# Editing a minibinder for a B box-type domain-containing protein

The target is a B box-type domain-containing protein from Dreissena polymorpha, possibly just one domain of it.

Target sequence: MLIRNVYTSSFCSRSDDELGFYCRKCAIPICLRCKVTVHEQNTTGNLSDVAFEIRVLLTDMLKCAQGVLPKFHGHFNDMTYYSDHLEKEREKLKEEIIEQVRSELFL

Starting binder sequence: VTESIDDLIRRLEELLALFDKGPEGEVQVIQEVPSLAKEFQRIFVHGFDDFSPEDRRDFFKFLDELKREFLR

Folding the sequences together gives this model.
């Protein structure tokens, strides 16, 4: 069994301190002890802030990739889309008929 | 290119889910960024001609941002 997964979770392998910071020069998470010693002169940030920046970036990347994918799947997605679309249109039409019978709000 | 974008979407979803696990997840995602940047670059280079000009611009921006997180 490899041990590295335990040591790479959220604790520094050297000091057992939590990885609470990020060294931008070395591009790695670091603990406070390493921040004030080995990485003293490097630009660092709070780990949670860097993680948030990355979360926003990955979310935007996901949205973009999801938007691009249908452009390549168009042929197959059109066939599936039409089937689902027709079923949804039928339900909408039913609701519109019901709403039309009840609606007097055009006044 | 479609299969590679499907794989990218799955990986992005997996990485984003790690943020719900707290500090351990945050560390793991940060440690995965180098590998993600390489995979994204590979997809972009091999599929470049298949992307619209607008999508190319977005992908250039993402790749640049990923590299900046590594190369400081």
């Amino acid at each position: 069994m490899l041990i590295r997964n335990v040591y790479t979770s959220s604790f520094c392998s050297r000091s057992d301190d939590e990885l609470g910071f990020y060294c931008r020069k070395c591009a790695i998470p670091i603990c406070l002890r390493c921040k004030v010693t080995v990485h003293e002169q490097n630009t660092t940030g709070n780990l949670s802030d860097v993680a948030f920046e990355i979360r926003v970036l990955l979310t935007d990347m996901l949205k973009c990739a999801q938007g691009v994918l249908p452009k390549f799947h168009g042929h197959f997605n059109d066939m599936t889309y039409y089937s689902d679309h027709l079923e949804k249109e039928r339900e909408k039409l039913k609701e519109e008929i019901i709403e039309q019978v009840r609606s007097e709000l055009f006044l | 290119v479609t299969e590679s974008i499907d794989d990218l979407i799955r990986r992005l979803e997996e990485l984003l889910a790690l943020f719900d696990k707290g500090p351990e997840g945050e560390v793991q995602v940060i440690q995965e960024v180098p590998s993600l940047a390489k995979e994204f670059q590979r997809i972009f280079v091999h599929g470049f001609d298949d992307f619209s000009p607008e999508d190319r611009r977005d992908f250039f921006k993402f790749l640049d941002e990923l590299k900046r997180e590594f190369l400081r």

All structures and binding outcomes here are computed, and none is measured.

## E26A, D50R, F51L and E65R

Q: Binder E26 rests against target A51, D50 against F72, F51 against V68 and F72, and E65 against L57. What happens when all four change?

A: The variant is favored by the calculation and becomes the parent. Binder A26 only grazes target A51, R50 and L51 lie against F72, R65 keeps L57, and the binder's F70 now reaches L57 too. Shedding negative charge may help near the target's E53 and D60, but no single edit can take the credit.

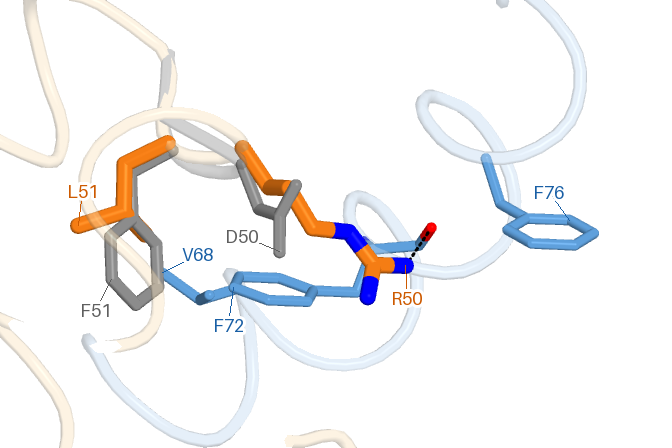
F51L and D50R beside target V68, F72 and F76, with old side chains gray, new ones orange and target residues blue. Throughout, dashed lines are the polar contacts of just the one model drawn; some don't hold up in repeat predictions, and the text doesn't count them.

## R65K and K67M

Q: Binder R65 lies against target L57, while K67 has no lasting contact. How do lysine and methionine compare?

A: The score is about level, so the parent stays. K65 still meets target L57 and M67 finds no steady partner. Lysine preserves the charge and flexible stem of arginine, which may explain the tie.

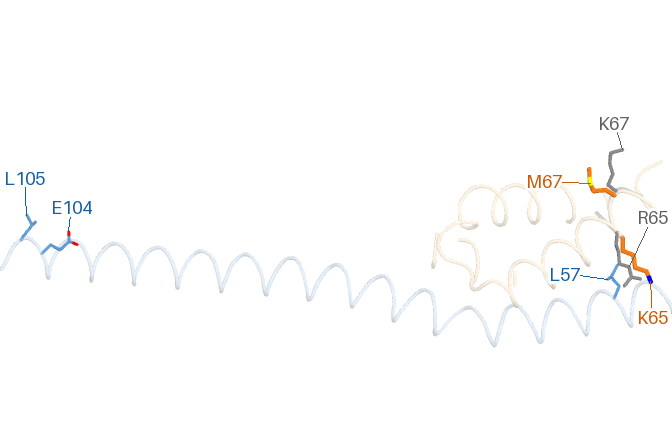
R65K and K67M with target L57, E104 and L105.

## L51I and R65S

Q: Binder L51 sits against target F72, and R65 against L57. What do isoleucine and serine do there?

A: This pair is inferior by the score and is dropped. S65 still touches target L57, but I51 hardly reaches F72. Isoleucine branches closer to the backbone and may fit this loop poorly, though the edits are not tested separately.

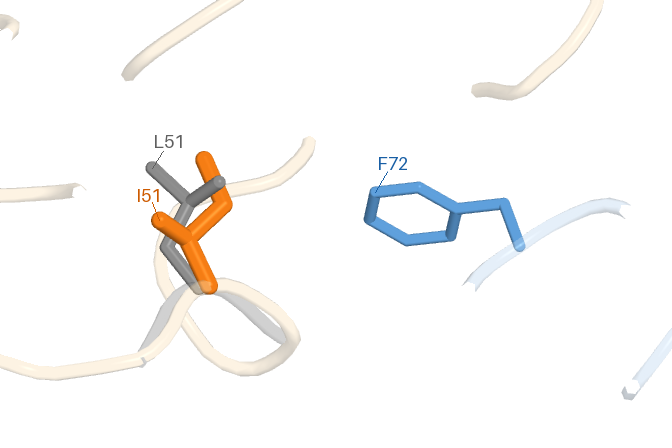
L51I beside target F72.

## F40Y and F59P

Q: Binder F40 touches target M61, and F59 covers C64 and V68. What follows from tyrosine and proline?

A: The calculation disfavors the variant, and the parent stands. Y40 keeps target M61, but P59 has no steady contact and the binder shifts. Proline is the likelier culprit, since it removes a broad packing surface and can disrupt the third helix.

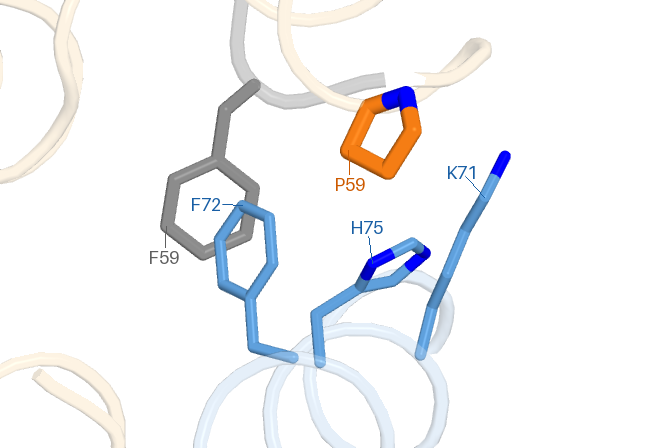
F59P with target K71, F72 and H75.

## D6E

Q: Binder D6 leans on target L69. Does a longer acidic side chain matter?

A: The calculation has no real preference, and D6 stays. E6 keeps target L69 and adds a hydrogen bond to H73. Such a bond may gain little if water can satisfy the same groups.

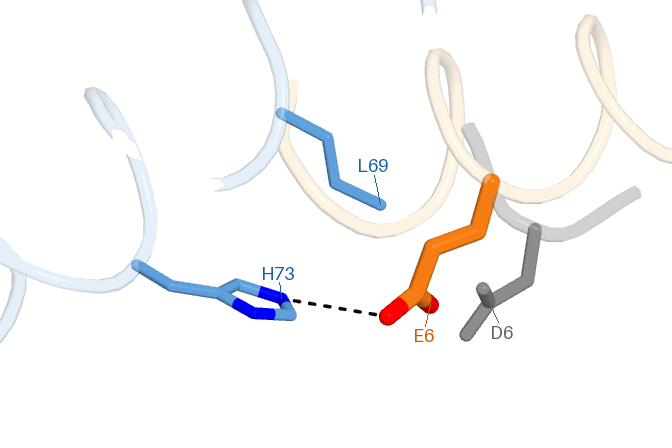
D6E beside target L69 and H73.

## T2L and Q31S

Q: Binder T2 touches target H73, and Q31 has no regular partner. How do leucine and serine fare?

A: They score much like the parent and are not kept. Neither holds a steady contact, which suggests that the touch on target H73 contributes little.

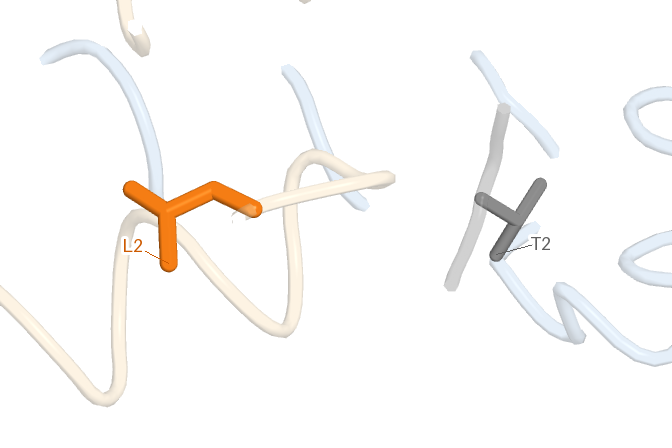
T2L, with no target residue near enough to draw.

## Q41H and F70I

Q: Binder Q41 makes no lasting contact, while F70 lies across target V50, I54 and L57. What do histidine and isoleucine change?

A: By the score, the variant is inferior, so it is set aside. H41 stays unengaged. I70 keeps target I54 and gains packing and a backbone hydrogen bond with Y22, but gives up V50 and L57, and the binder moves. The smaller side chain probably covers this nonpolar stretch less well than the ring.

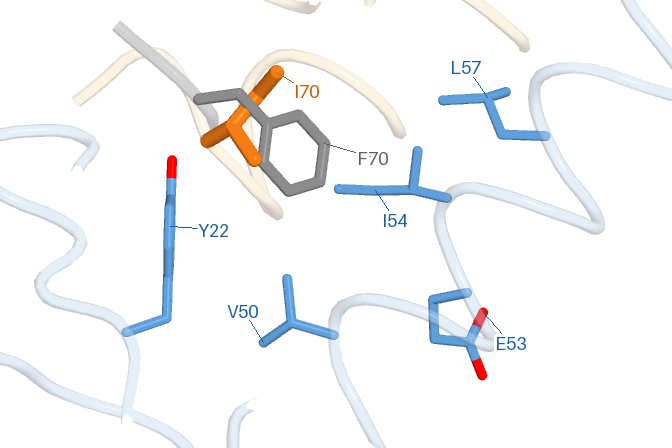
F70I among target Y22, V50, E53, I54 and L57.

## F19I and I30F

Q: Binder F19 contacts target A51, I54 and R55, while I30 contacts Y22, P29 and I54. What if they trade residue types?

A: The trade is superior by the score, and both edits enter the parent. I19 draws back to target R55, while F30 keeps the old contacts and adds L47, V50 and A51. The ring seems to fill a hydrophobic pocket between the target's strands and helix. I19 may make room for it, but neither edit is isolated.

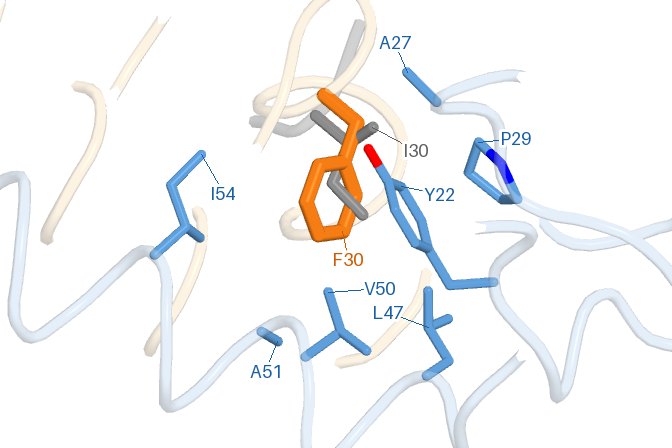
I30F among target Y22, A27, P29, L47, V50, A51 and I54.

## E13M, L16I, L36F and F70Q

Q: Binder E13 touches target L62, L16 touches R55 and L58, L36 touches M61, and F70 spans E53, I54 and L57. How does replacing them together turn out?

A: The calculation strongly disfavors it, and the parent is unchanged. No reliable binding arrangement emerges, so there are no new contacts to read. Polar Q70 may suit the nonpolar patch poorly, or F36 may crowd its neighbors, but the cause is unresolved.

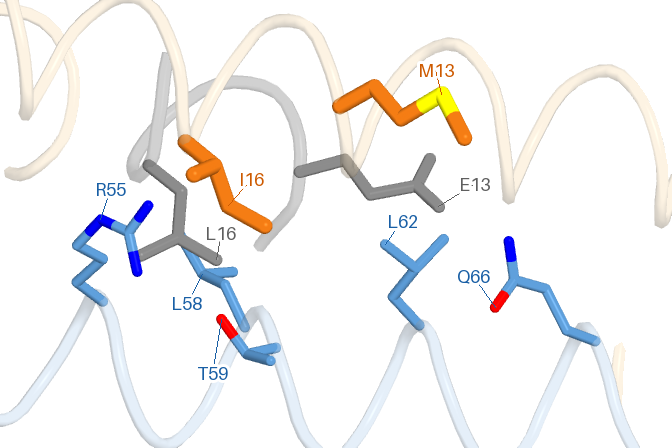
L16I and E13M with target R55, L58, T59, L62 and Q66.

## F30Y and E69F

Q: Binder F30 sits among target Y22, P29, L47, V50, A51 and I54, while E69 brushes Y22. What comes of tyrosine and phenylalanine?

A: This variant is far inferior by the score and is discarded. The model cannot place the binder with confidence. Burying a hydroxyl in the hydrophobic pocket could be costly, though the bulky F69 may also be responsible.

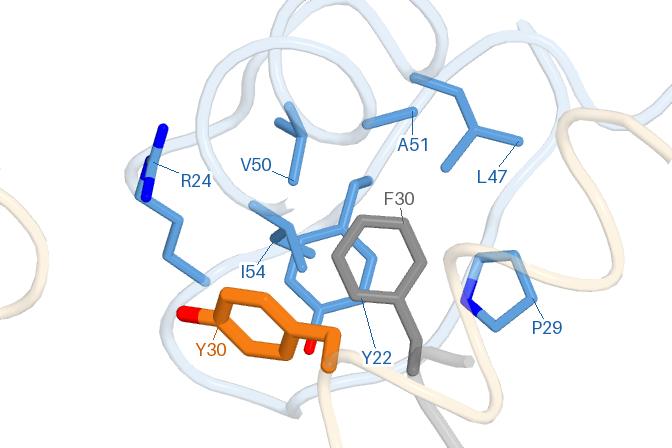
F30Y among target Y22, R24, P29, L47, V50, A51 and I54.

## D6E on the current parent

Q: Binder D6 still rests on target L69. What does glutamate do alongside I19 and F30?

A: Again the score barely moves, and D6 remains. E6 touches target L69, this time without the bond to H73. Either acid appears to serve.

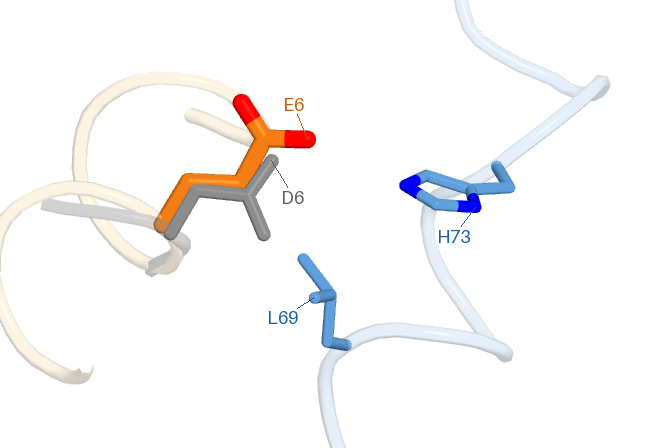
D6E with target L69 and H73.

## F40M

Q: Binder F40 meets target M61. How does methionine compare with the ring?

A: It is neither favored nor disfavored, so F40 stays. M40 keeps target M61, although binder L66 loses its contact there and F59 loses V68. A flexible hydrophobic side chain seems sufficient at position 40.

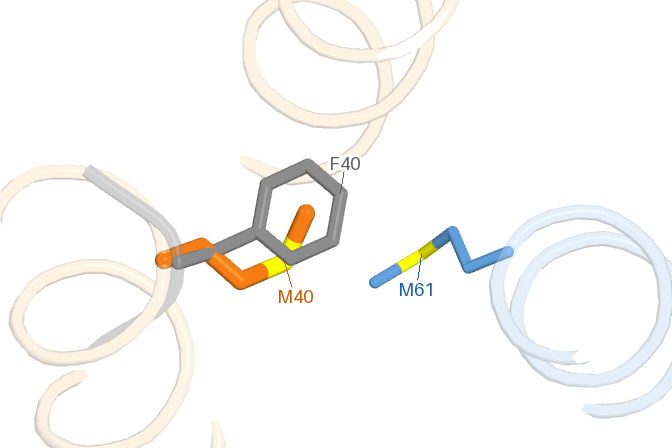
F40M beside target M61.

## F59Y

Q: Binder F59 lies over target C64 and V68. What does an added hydroxyl do?

A: The result is roughly a tie, and the edit is not adopted. Y59 holds target C64 but not V68. Unlike proline, tyrosine retains a ring and is compatible with the helix, which may be enough.

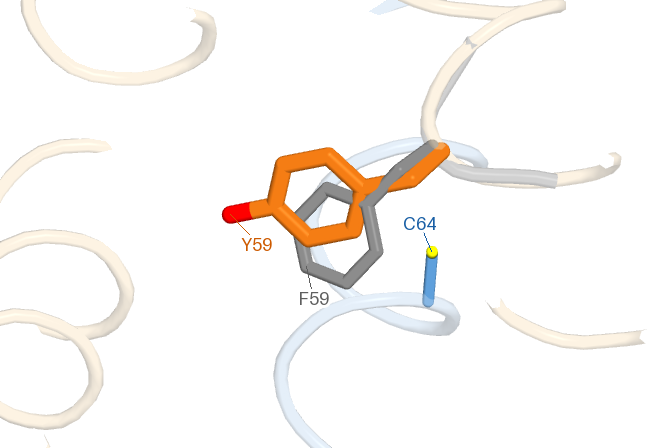
F59Y beside target C64.

## D6E, L16I, R65A and L71I

Q: Binder D6 touches target L69, L16 touches R55 and L58, R65 touches L57, and L71 skims A27. What is the combined effect of these edits?

A: The calculation rates them about equal to the parent, which stays. Each position keeps its partners, and I16 adds target T59. Unless the effects cancel, position 65 does not need arginine, which points toward L51I in the earlier pairing with R65S. L16I also looks unlikely to explain the large loss it took part in.

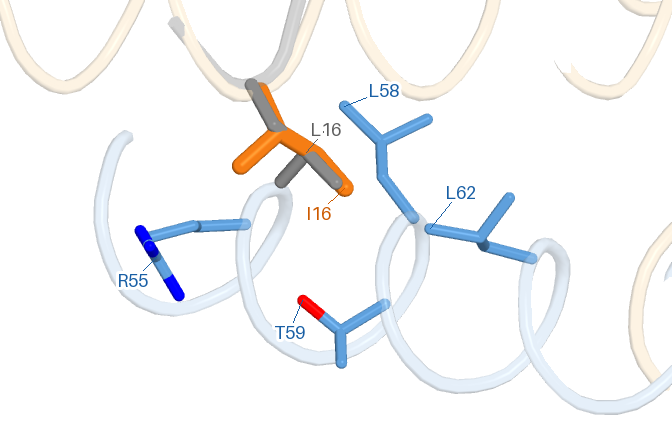
L16I with target R55, L58, T59 and L62.

## Q28V

Q: Binder Q28 has no steady contact with the target. Does valine make a difference?

A: Hardly any shows in the score, and Q28 is retained. V28 only grazes target S9, probably too lightly to matter.

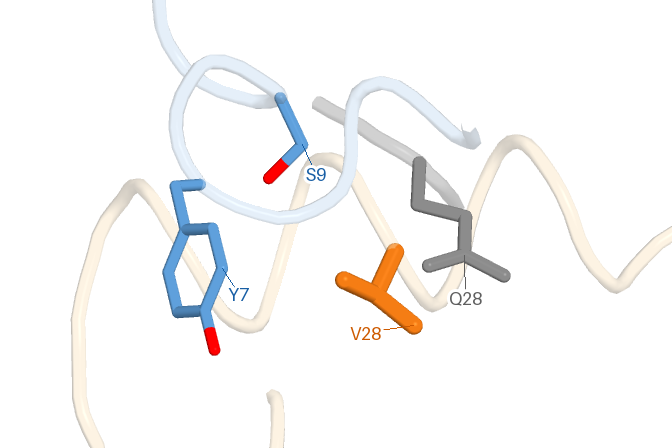
Q28V near target Y7 and S9.

## V1S

Q: Binder V1, at the tip of the chain, rests on target F72. What happens with a small polar residue?

A: Serine is favored by the calculation and joins the parent. S1 scarcely touches target F72, so the contacts do not explain the gain. Serine may suit the exposed start of a helix better than valine.

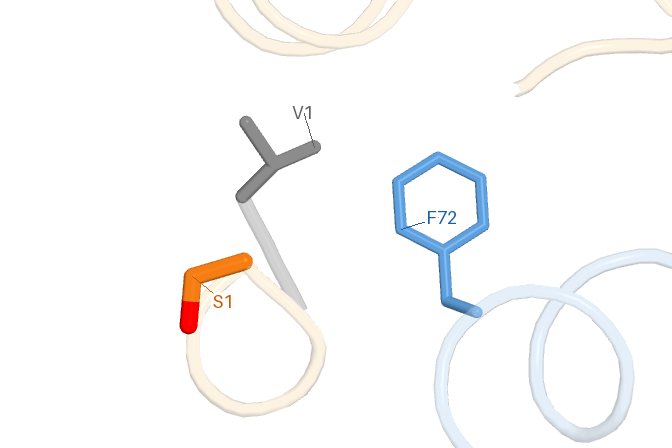
V1S beside target F72.

## E24H and V27M

Q: Binder E24 contacts target S10, and V27 contacts L19 and P29. How do histidine and methionine perform?

A: The pair is heavily disfavored by the calculation and is not kept. H24 nearly loses target S10, while M27 keeps L19 and P29 and adds S10 and L47. The added contacts do not account for so large a drop. Methionine may crowd the pocket beside binder F30, or the lost negative charge may matter.

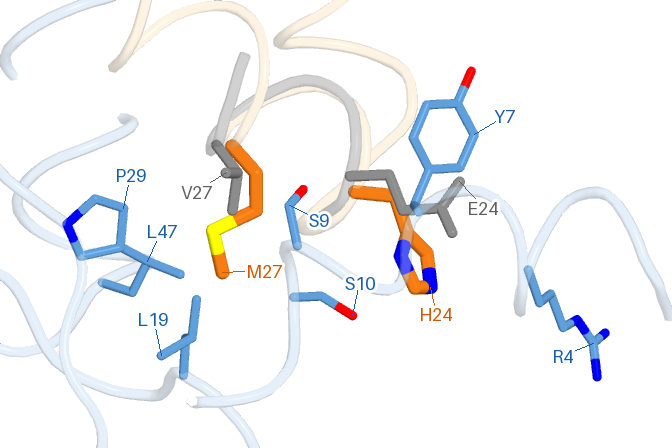
V27M and E24H with target S9, S10, L19, P29 and L47.

## The resulting design

The best design carries V1S, F19I, E26A, I30F, D50R, F51L and E65R. It is far superior to the start by the score, and its interface is predicted with confidence.

Final binder sequence: STESIDDLIRRLEELLALIDKGPEGAVQVFQEVPSLAKEFQRIFVHGFDRLSPEDRRDFFKFLDRLKREFLR

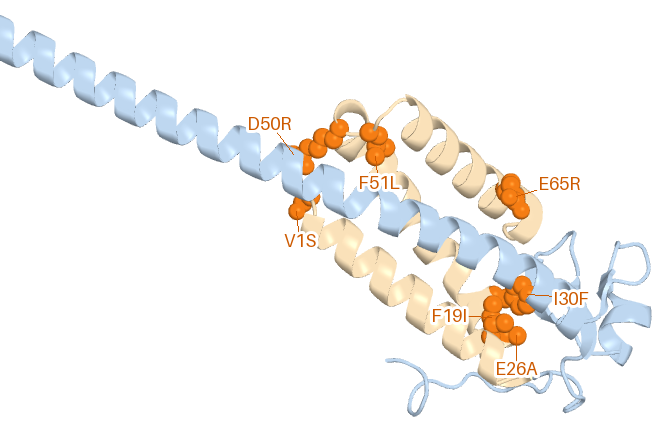
The final complex, with the target pale blue, the binder pale orange and side chains that differ from the start as orange spheres.

## What this target wants from a binder

The predictions favor hydrophobic coverage of the target's long helical face. The binder's first helix supplies I5, I9, L12 and L16 along the stretch from target R55 to F72. Its third helix lays F59, F62, L66 and F70 along E53 to V68, while binder L36 and F40 meet target M61. Salt bridges join binder D20 to target R55 and binder D55 to target K71, though neither is tested by an edit.

At the pocket around target Y22, P29, L47 and I54, the calculation favors binder F30 paired with I19. It also prefers serine at binder position 1. Position 59 accepts either phenylalanine or tyrosine, 40 accepts methionine, 6 takes either acid, and 65 tolerates lysine or alanine.

The predictions argue against proline at binder position 59, isoleucine at 51, losing the ring at 70, tyrosine at 30, and H24 with M27. Each warning comes from combined edits, so the blame on any one residue remains an inference.